Nanobody design against a CpXC domain-containing protein

The starting design was a 125-residue nanobody (VHH) with no confidently modelled position on its target, a CpXC domain-containing protein or possibly one domain of it.

Target sequence: MVKVKYKVACPFCKTQHESEIDMAYRKDKKFNVRKSNKNLHICKNEKCSKEFIVEIDSHGGVSSMPTKSAEKDGIFPWEMIVDGKIVSIEEN

Starting nanobody: DVQLVESGGGLVNPGGSLRLSCAASGRTSSTYIMGWFRQAPGKEREFVVAIARLGYTDDAVSLEGRFTISRDNAKNTVYLQINSLRPEDTAVYYCASIEAGEILNMESESSYSYWGQGTLVTVSS

A model of the two together, with the target as the first chain:
Amino acid sequence: MVKVKYKVACPFCKTQHESEIDMAYRKDKKFNVRKSNKNLHICKNEKCSKEFIVEIDSHGGVSSMPTKSAEKDGIFPWEMIVDGKIVSIEEN
Amino acid sequence: DVQLVESGGGLVNPGGSLRLSCAASGRTSSTYIMGWFRQAPGKEREFVVAIARLGYTDDAVSLEGRFTISRDNAKNTVYLQINSLRPEDTAVYYCASIEAGEILNMESESSYSYWGQGTLVTVSS
């Protein structure tokens, strides 16, 4: 397992978030996204406080997006994807 | 603190259905995420499905939608509907929860702070 630290903005209010997730590698040294690759965030901006998902793909691409529960308000997650980035990878 | 109590386990025939319940008592903030794991004999405990308080769900892809989670926030209870039961579904099923926080990984066993004692589901062969 490795600790992946990332930066990403809330898709709603653009407040920057920095956090980490433990991930595993595949034999080909890409990330194993079937193990663990998502964090559910509650935006730290108190005026926002909305839920959003951060997802890291097998190549290390970082995205934030609303949860699908936002569809009740006419917000579709794929229309509000915000790119983030990995800032470090550390062994546990 | 929170206590999690599973119920609904038992012996069922292949192709049958079963509904498991997990009732939570204690601090409401301790059950923002509620989820189900299972451990078959001789295997590691594995993630099945989880649900957040606002209704976001995350389920294991390998289970092909046969497992449906629902949540009654007023009763602080989650339900696991298991359909089309197969002998390989035989396992102890555990309810678990993650307390409220800014960042929650629903798929990782180590994220879950509170665990029930488990309920056995046996599918006859």

Every structure and change in binding here came from computation, not experiment. Residues are numbered sequentially along each chain, not by an antibody scheme. Each candidate was made by editing the incumbent, the best nanobody so far, and was compared with it.

Candidate 1. Asn105→Gln, in CDR3, left predicted binding about the same. The longer amide lay against the target's Ile21 and hydrogen-bonded to its Asn39, but these contacts brought no clear advantage. The starting design remained the incumbent.

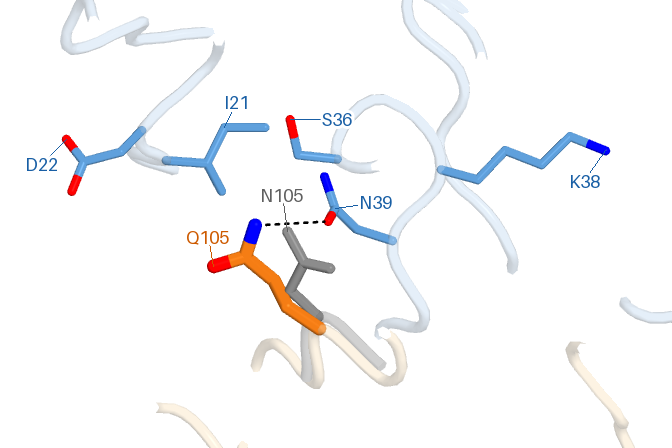
Asn105→Gln with target Ile21, Ser36 and Asn39; in close-ups the old side chain is gray, the new one orange and the target's residues blue. Throughout, dashed lines are the polar contacts of just the one model drawn; the text follows the consensus of the predictions, so the two can differ.

Candidate 2. Leu104→Tyr, in CDR3, gave a large predicted gain. Tyr104 formed a backbone-to-backbone hydrogen bond with the target's Leu40 and rested against both Leu40 and Ile42. The broad ring probably covered these hydrophobic strand residues well enough to settle the loop. This became the incumbent.

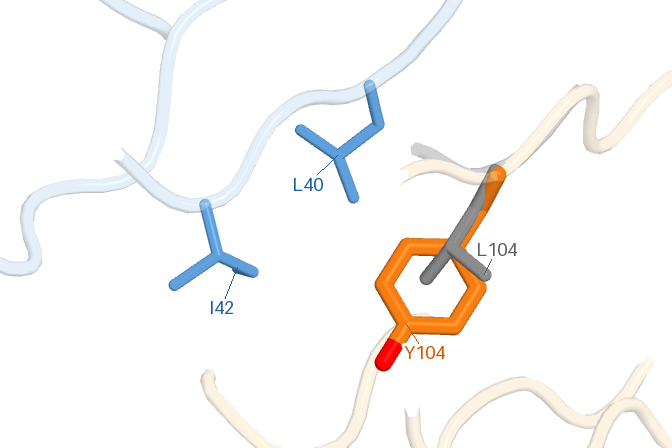
Leu104→Tyr with target Leu40 and Ile42.

Candidate 3. Leu54→Tyr in CDR2, together with Tyr104→Asp and Asn105→Gly, was predicted to destabilize the complex greatly. No reliable placement remained. Previously, Leu54 had touched the target's Glu51, Tyr104 its Leu40 and Ile42, and Asn105 had hydrogen-bonded to its Asn37. A carboxylate would suit the hydrophobic pair badly, though blame could not be assigned to one edit.

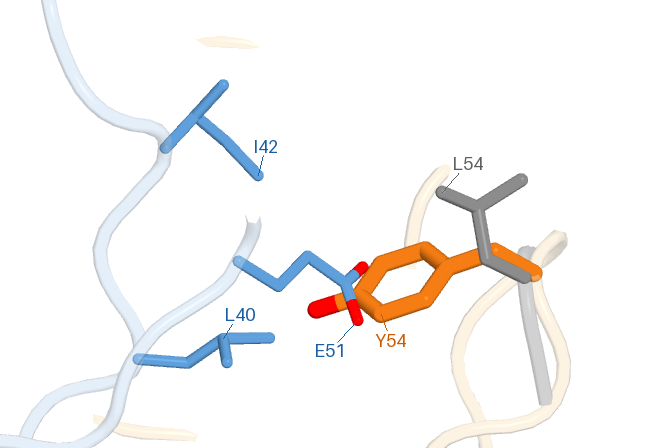
Leu54→Tyr, laid onto the earlier design's pose, with target Leu40, Ile42 and Glu51.

Candidate 4. Ile103→Leu, in CDR3, was predicted to boost binding. Both isomers sat against the target's Asn39 and His41. Nearby, the binder's Asn105 moved its hydrogen bond from target Asn37 to Ser36, and its Met106 left target Leu40. The loop seemed to have shifted, but the contacts did not explain the gain. Leu103 was carried forward.

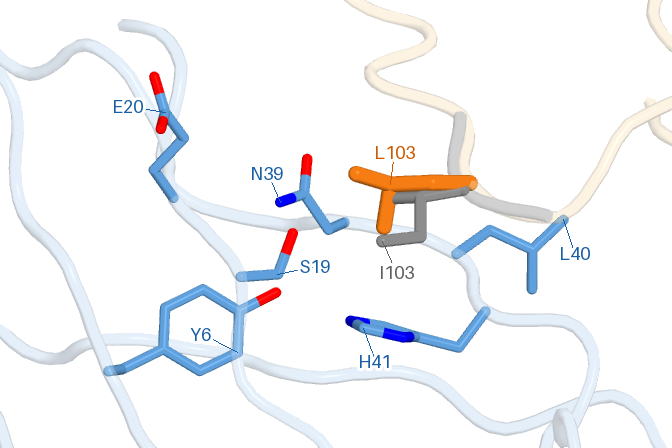
Ile103→Leu with target Asn39 and His41.

Candidate 5. Combining Leu54→Ser, Gly101→Thr in CDR3 and Asn105→Gln produced a poorer predicted binder. Ser54 replaced packing against the target's Glu51 with a hydrogen bond, while Thr101, like the glycine, only grazed target Ile42. Gln105 kept the bond to target Ser36 and reached Ile21 and the Asp22 backbone. The binder's Met106 regained target Leu40, but Tyr104 lost Ile42, which may have offset the additions.

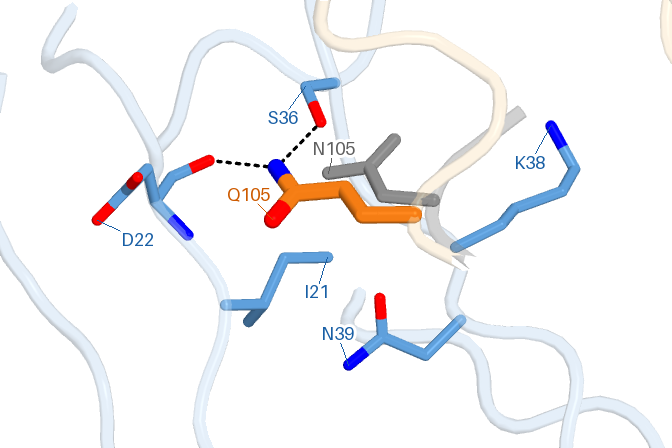
Asn105→Gln with target Ile21, Asp22 and Ser36.

Candidate 6. On its own, Asn105→Gln was predicted to diminish binding. Glutamine again reached the target's Ile21 and Asp22 backbone, and the binder's Met106 met target Leu40, but this time the hydrogen bond to Ser36 was lost. Since candidate 5 had kept that bond and also fallen behind, it was probably not the whole explanation.

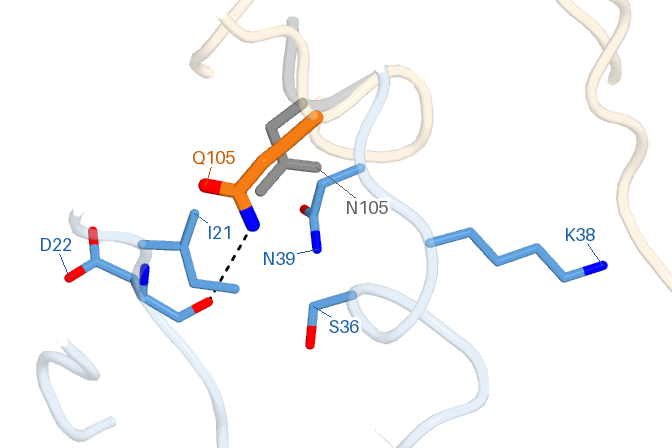
Asn105→Gln with target Ile21, Asp22, Ser36 and Asn39.

Candidate 7. Tyr32→Glu in CDR1, with Leu103→Ile and Tyr104→Ser, brought a large predicted loss. Tyr32 had hydrogen-bonded to the target's Glu51, whereas Glu32, possibly repelled by the like charge, found no lasting partner. Ile103 still met target Asn39 and His41. Ser104 retained the backbone bond to target Leu40 but no longer covered it or Ile42. New links from the binder's Glu107, a hydrogen bond to the target's Asn37 backbone and a salt bridge to Lys38, did not compensate.

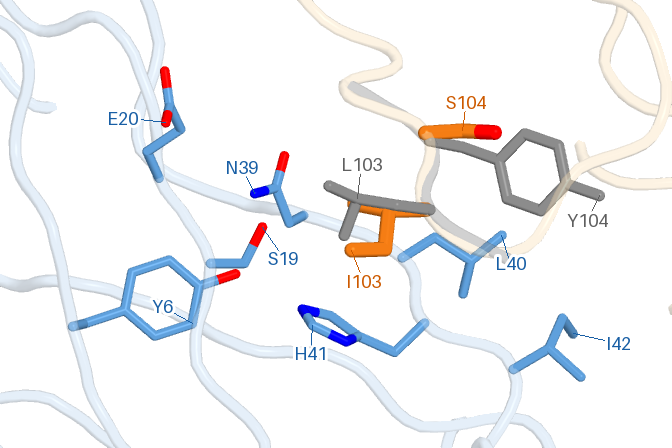
Leu103→Ile and Tyr104→Ser with target Asn39, Leu40, His41 and Ile42.

Candidate 8. With Leu54→Phe, Glu102→Ser and Leu103→Gly, the nanobody was predicted to bind far more weakly. It could no longer be placed with confidence. The replaced residues had touched the target's Glu51, bonded to its Ile42 backbone and lain against its Asn39 and His41, respectively. Glycine removes a side chain and loosens the backbone, a plausible cause, though not an isolated one.

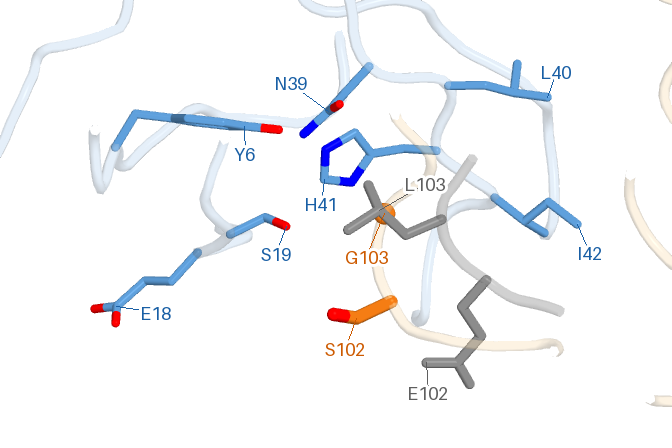
Leu103→Gly and Glu102→Ser with target Asn39, His41 and Ile42.

Candidate 9. Asn105→Trp was predicted to diminish binding sharply. The indole lay against the target's Ile21 and Asp22 but gave up the hydrogen bond to Ser36. It was probably too bulky for this partly polar site.

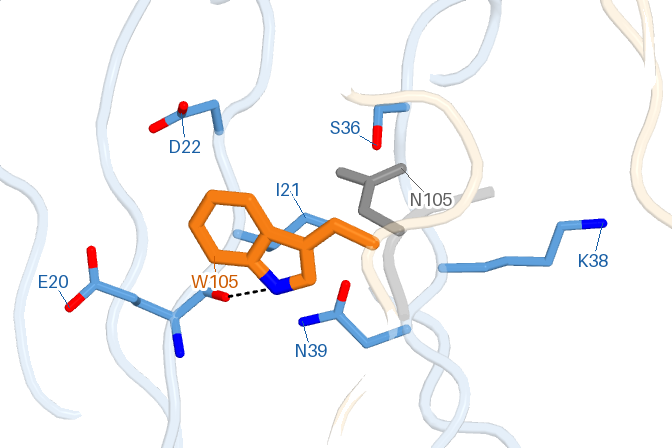
Asn105→Trp with target Ile21, Asp22 and Ser36.

Candidate 10. Asp58→Glu in CDR2, Glu102→Val and Asn105→Trp together made a much poorer predicted binder. The model gave no dependable binding position, whereas the incumbent had a salt bridge from Asp58 to the target's Lys38, a backbone bond from Glu102 to its Ile42 and a hydrogen bond from Asn105 to its Ser36. Trp105 had been costly alone, so little could be concluded about the other edits.

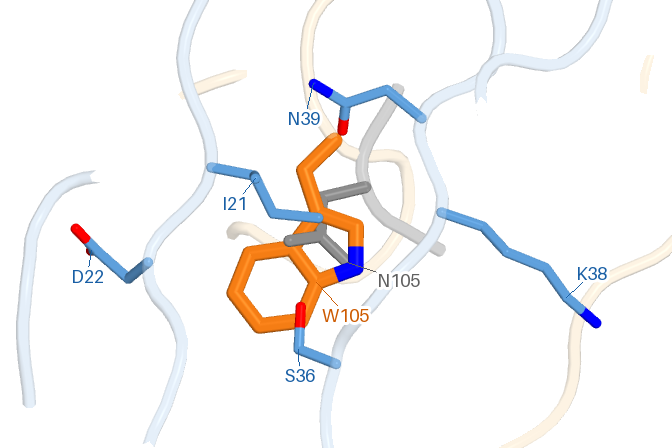
Asn105→Trp with target Ile21, Asp22, Ser36 and Lys38.

Candidate 11. Glu102→Leu, Leu103→Thr and Asn105→Gln were jointly predicted to stabilize the complex. Leu102 kept the backbone bond to the target's Ile42 and added side-chain contact with Ile42 and Lys44, whose long aliphatic stem can accommodate a hydrophobic neighbour. Thr103 stayed on target Asn39 and His41, and Gln105 engaged target Ile21, Ser36 and the Asp22 backbone. The binder's Met106 returned to target Leu40, while Tyr104 left Ile42. Leucine's added packing may have helped, but it was not tested alone. All three edits entered the incumbent.

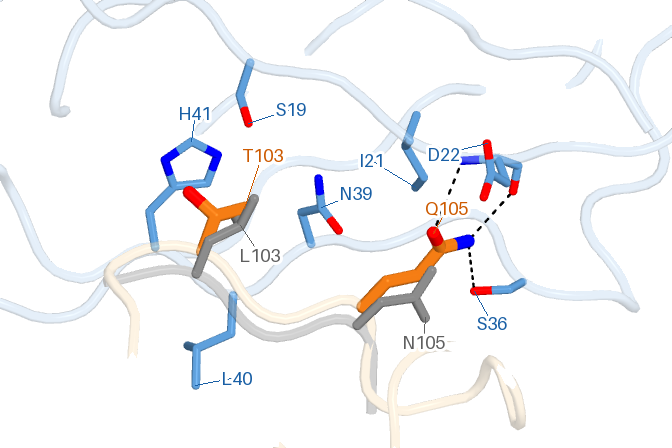
Leu103→Thr and Asn105→Gln with target Ile21, Asp22, Ser36, Asn39 and His41.

Candidate 12. A large predicted loss followed Tyr56→Lys, in CDR2. Tyr56 had nestled against the target's Leu40, Ile53 and Thr67, and with lysine the nanobody had no convincing placement. A flexible, charged chain was evidently a poor substitute for a ring on this mostly nonpolar patch.

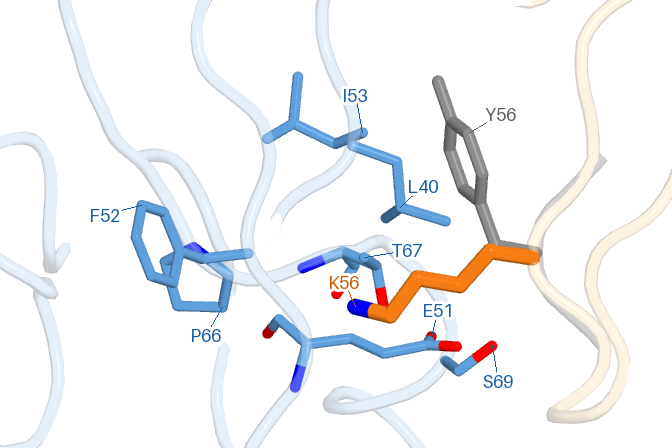
Tyr56→Lys, laid onto the earlier design's pose, with target Leu40, Ile53 and Thr67.

Candidate 13. Leu54→Ser, Gly101→Thr and Thr103→Val yielded a better predicted binder. Ser54 hydrogen-bonded to the target's Glu51, a natural partner for a hydroxyl, and Thr101 made no persistent contact. Val103 met target Asn39 and His41 as threonine had, but with a methyl in place of the hydroxyl. The first two edits had also appeared in the unsuccessful candidate 5, so the gain may have depended on valine or on the remodelled loop. All three were kept.

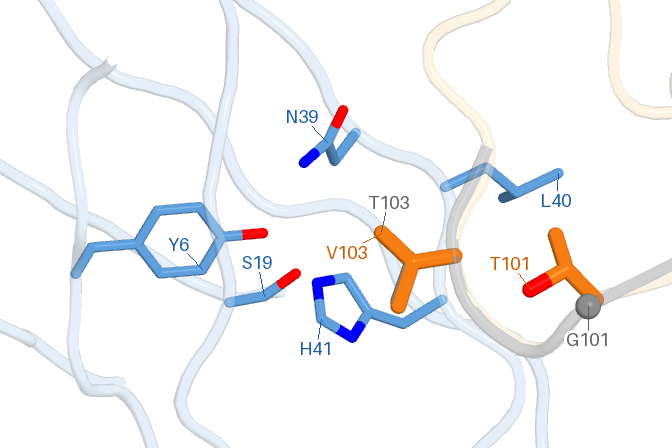
Thr103→Val and Gly101→Thr with target Asn39 and His41.

Candidate 14. Tyr104→His was predicted to destabilize the complex. The backbone bond to the target's Leu40 survived, and the binder's Glu107 gained hydrogen bonds to target Ser36 and the Asn37 backbone, plus a salt bridge to Lys38. These contacts did not explain the loss, though a smaller, more polar ring may have suited the hydrophobic surroundings less well.

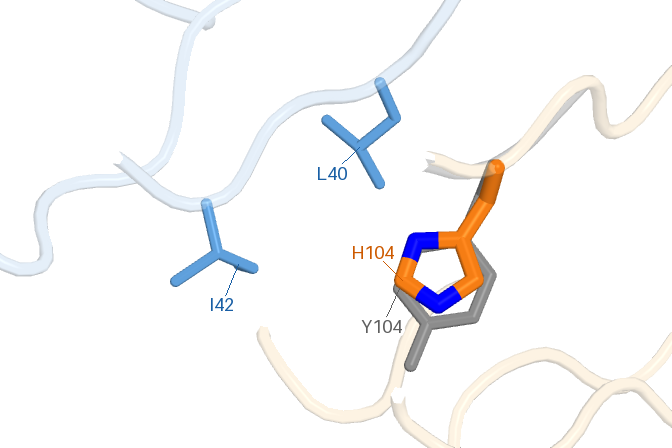
Tyr104→His with target Leu40 and Ile42.

Candidate 15. The nanobody carrying Ser54→Tyr was predicted to bind more weakly. Serine's hydrogen bond to the target's Glu51 disappeared, and the ring only brushed Glu51, Ser69 and Lys72. The added bulk apparently offered little in exchange.

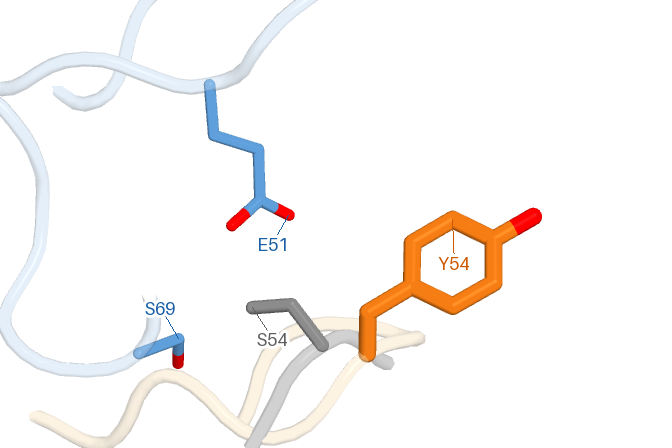
Ser54→Tyr with target Glu51 and Ser69.

Candidate 16. Leu102→Glu, Val103→Thr and Glu107→Gln, all in CDR3, amounted to a predicted loss. Glu102 held the backbone bond to the target's Ile42 but lost the packing against Ile42 and Lys44. Thr103 still touched target Asn39 and His41, and Gln107 still touched target Ser36. The result fitted a preference for nonpolar side chains at 102 and 103 without separating their effects.

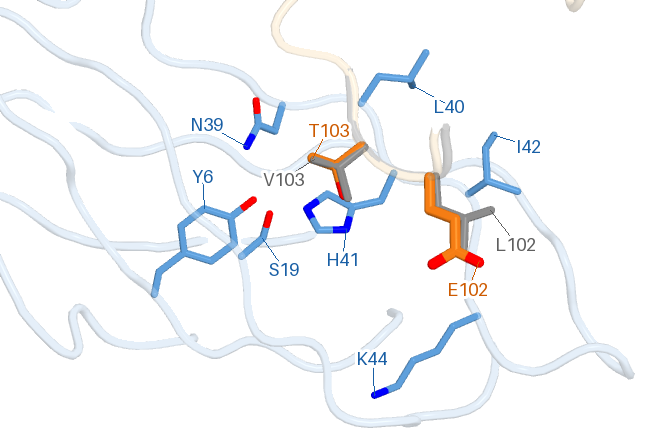
Val103→Thr and Leu102→Glu with target Asn39, His41, Ile42 and Lys44.

Candidate 17. Tyr32→Phe made no appreciable difference to predicted binding. The ring stayed on the target's Ile42 but lost its hydrogen bond to Glu51. Meanwhile, the binder's Asp58 formed a salt bridge with target Lys38, and Tyr104 packed against target Leu40. The hydroxyl was either dispensable or compensated for, and the incumbent stood.

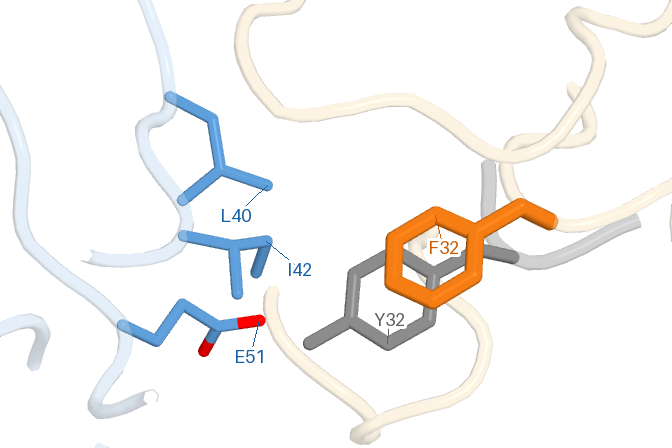
Tyr32→Phe with target Leu40, Ile42 and Glu51.

The best design overall was candidate 13, a far better predicted binder than the start, with a confidently modelled interface. It carried Leu54→Ser, Gly101→Thr, Glu102→Leu, Ile103→Val, Leu104→Tyr and Asn105→Gln.

Final nanobody: DVQLVESGGGLVNPGGSLRLSCAASGRTSSTYIMGWFRQAPGKEREFVVAIARSGYTDDAVSLEGRFTISRDNAKNTVYLQINSLRPEDTAVYYCASIEATLVYQMESESSYSYWGQGTLVTVSS

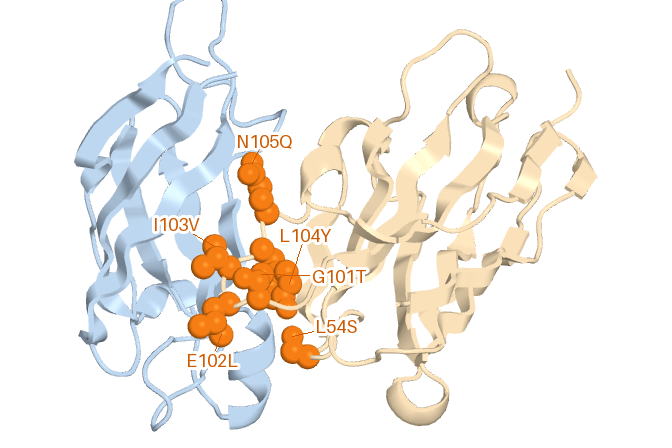
The final complex, with the target pale blue, the binder pale orange and side chains that differ from the start as orange spheres.

The predictions favored a CDR3 lying along the target's Asn39–Ile42 strand, with backbone hydrogen bonds from binder positions 102 and 104 to Ile42 and Leu40. Tyrosine was preferred at 104 over leucine and histidine. Leucine at 102, against target Ile42 and Lys44, and valine at 103, against Asn39 and His41, were favored in combination with other edits. Position 105 suited an amide near target Ser36, with glutamine's value depending on its neighbours. The binder's Met106 and Glu107 extended the interface over target Leu40 and Ser36.

Outside CDR3, the models favored tyrosine at 56 on the target's Leu40, Ile53 and Thr67, either aromatic ring tested at 32 on Ile42, and serine over tyrosine at 54 beside Glu51. They argued against lysine at 56 and tryptophan at 105 and, less directly, against glycine at 103, small polar residues at 104 and an acid at 32. Extra polar contacts around target Asn37 and Lys38 did not make up for weakening the hydrophobic centre of the predicted interface.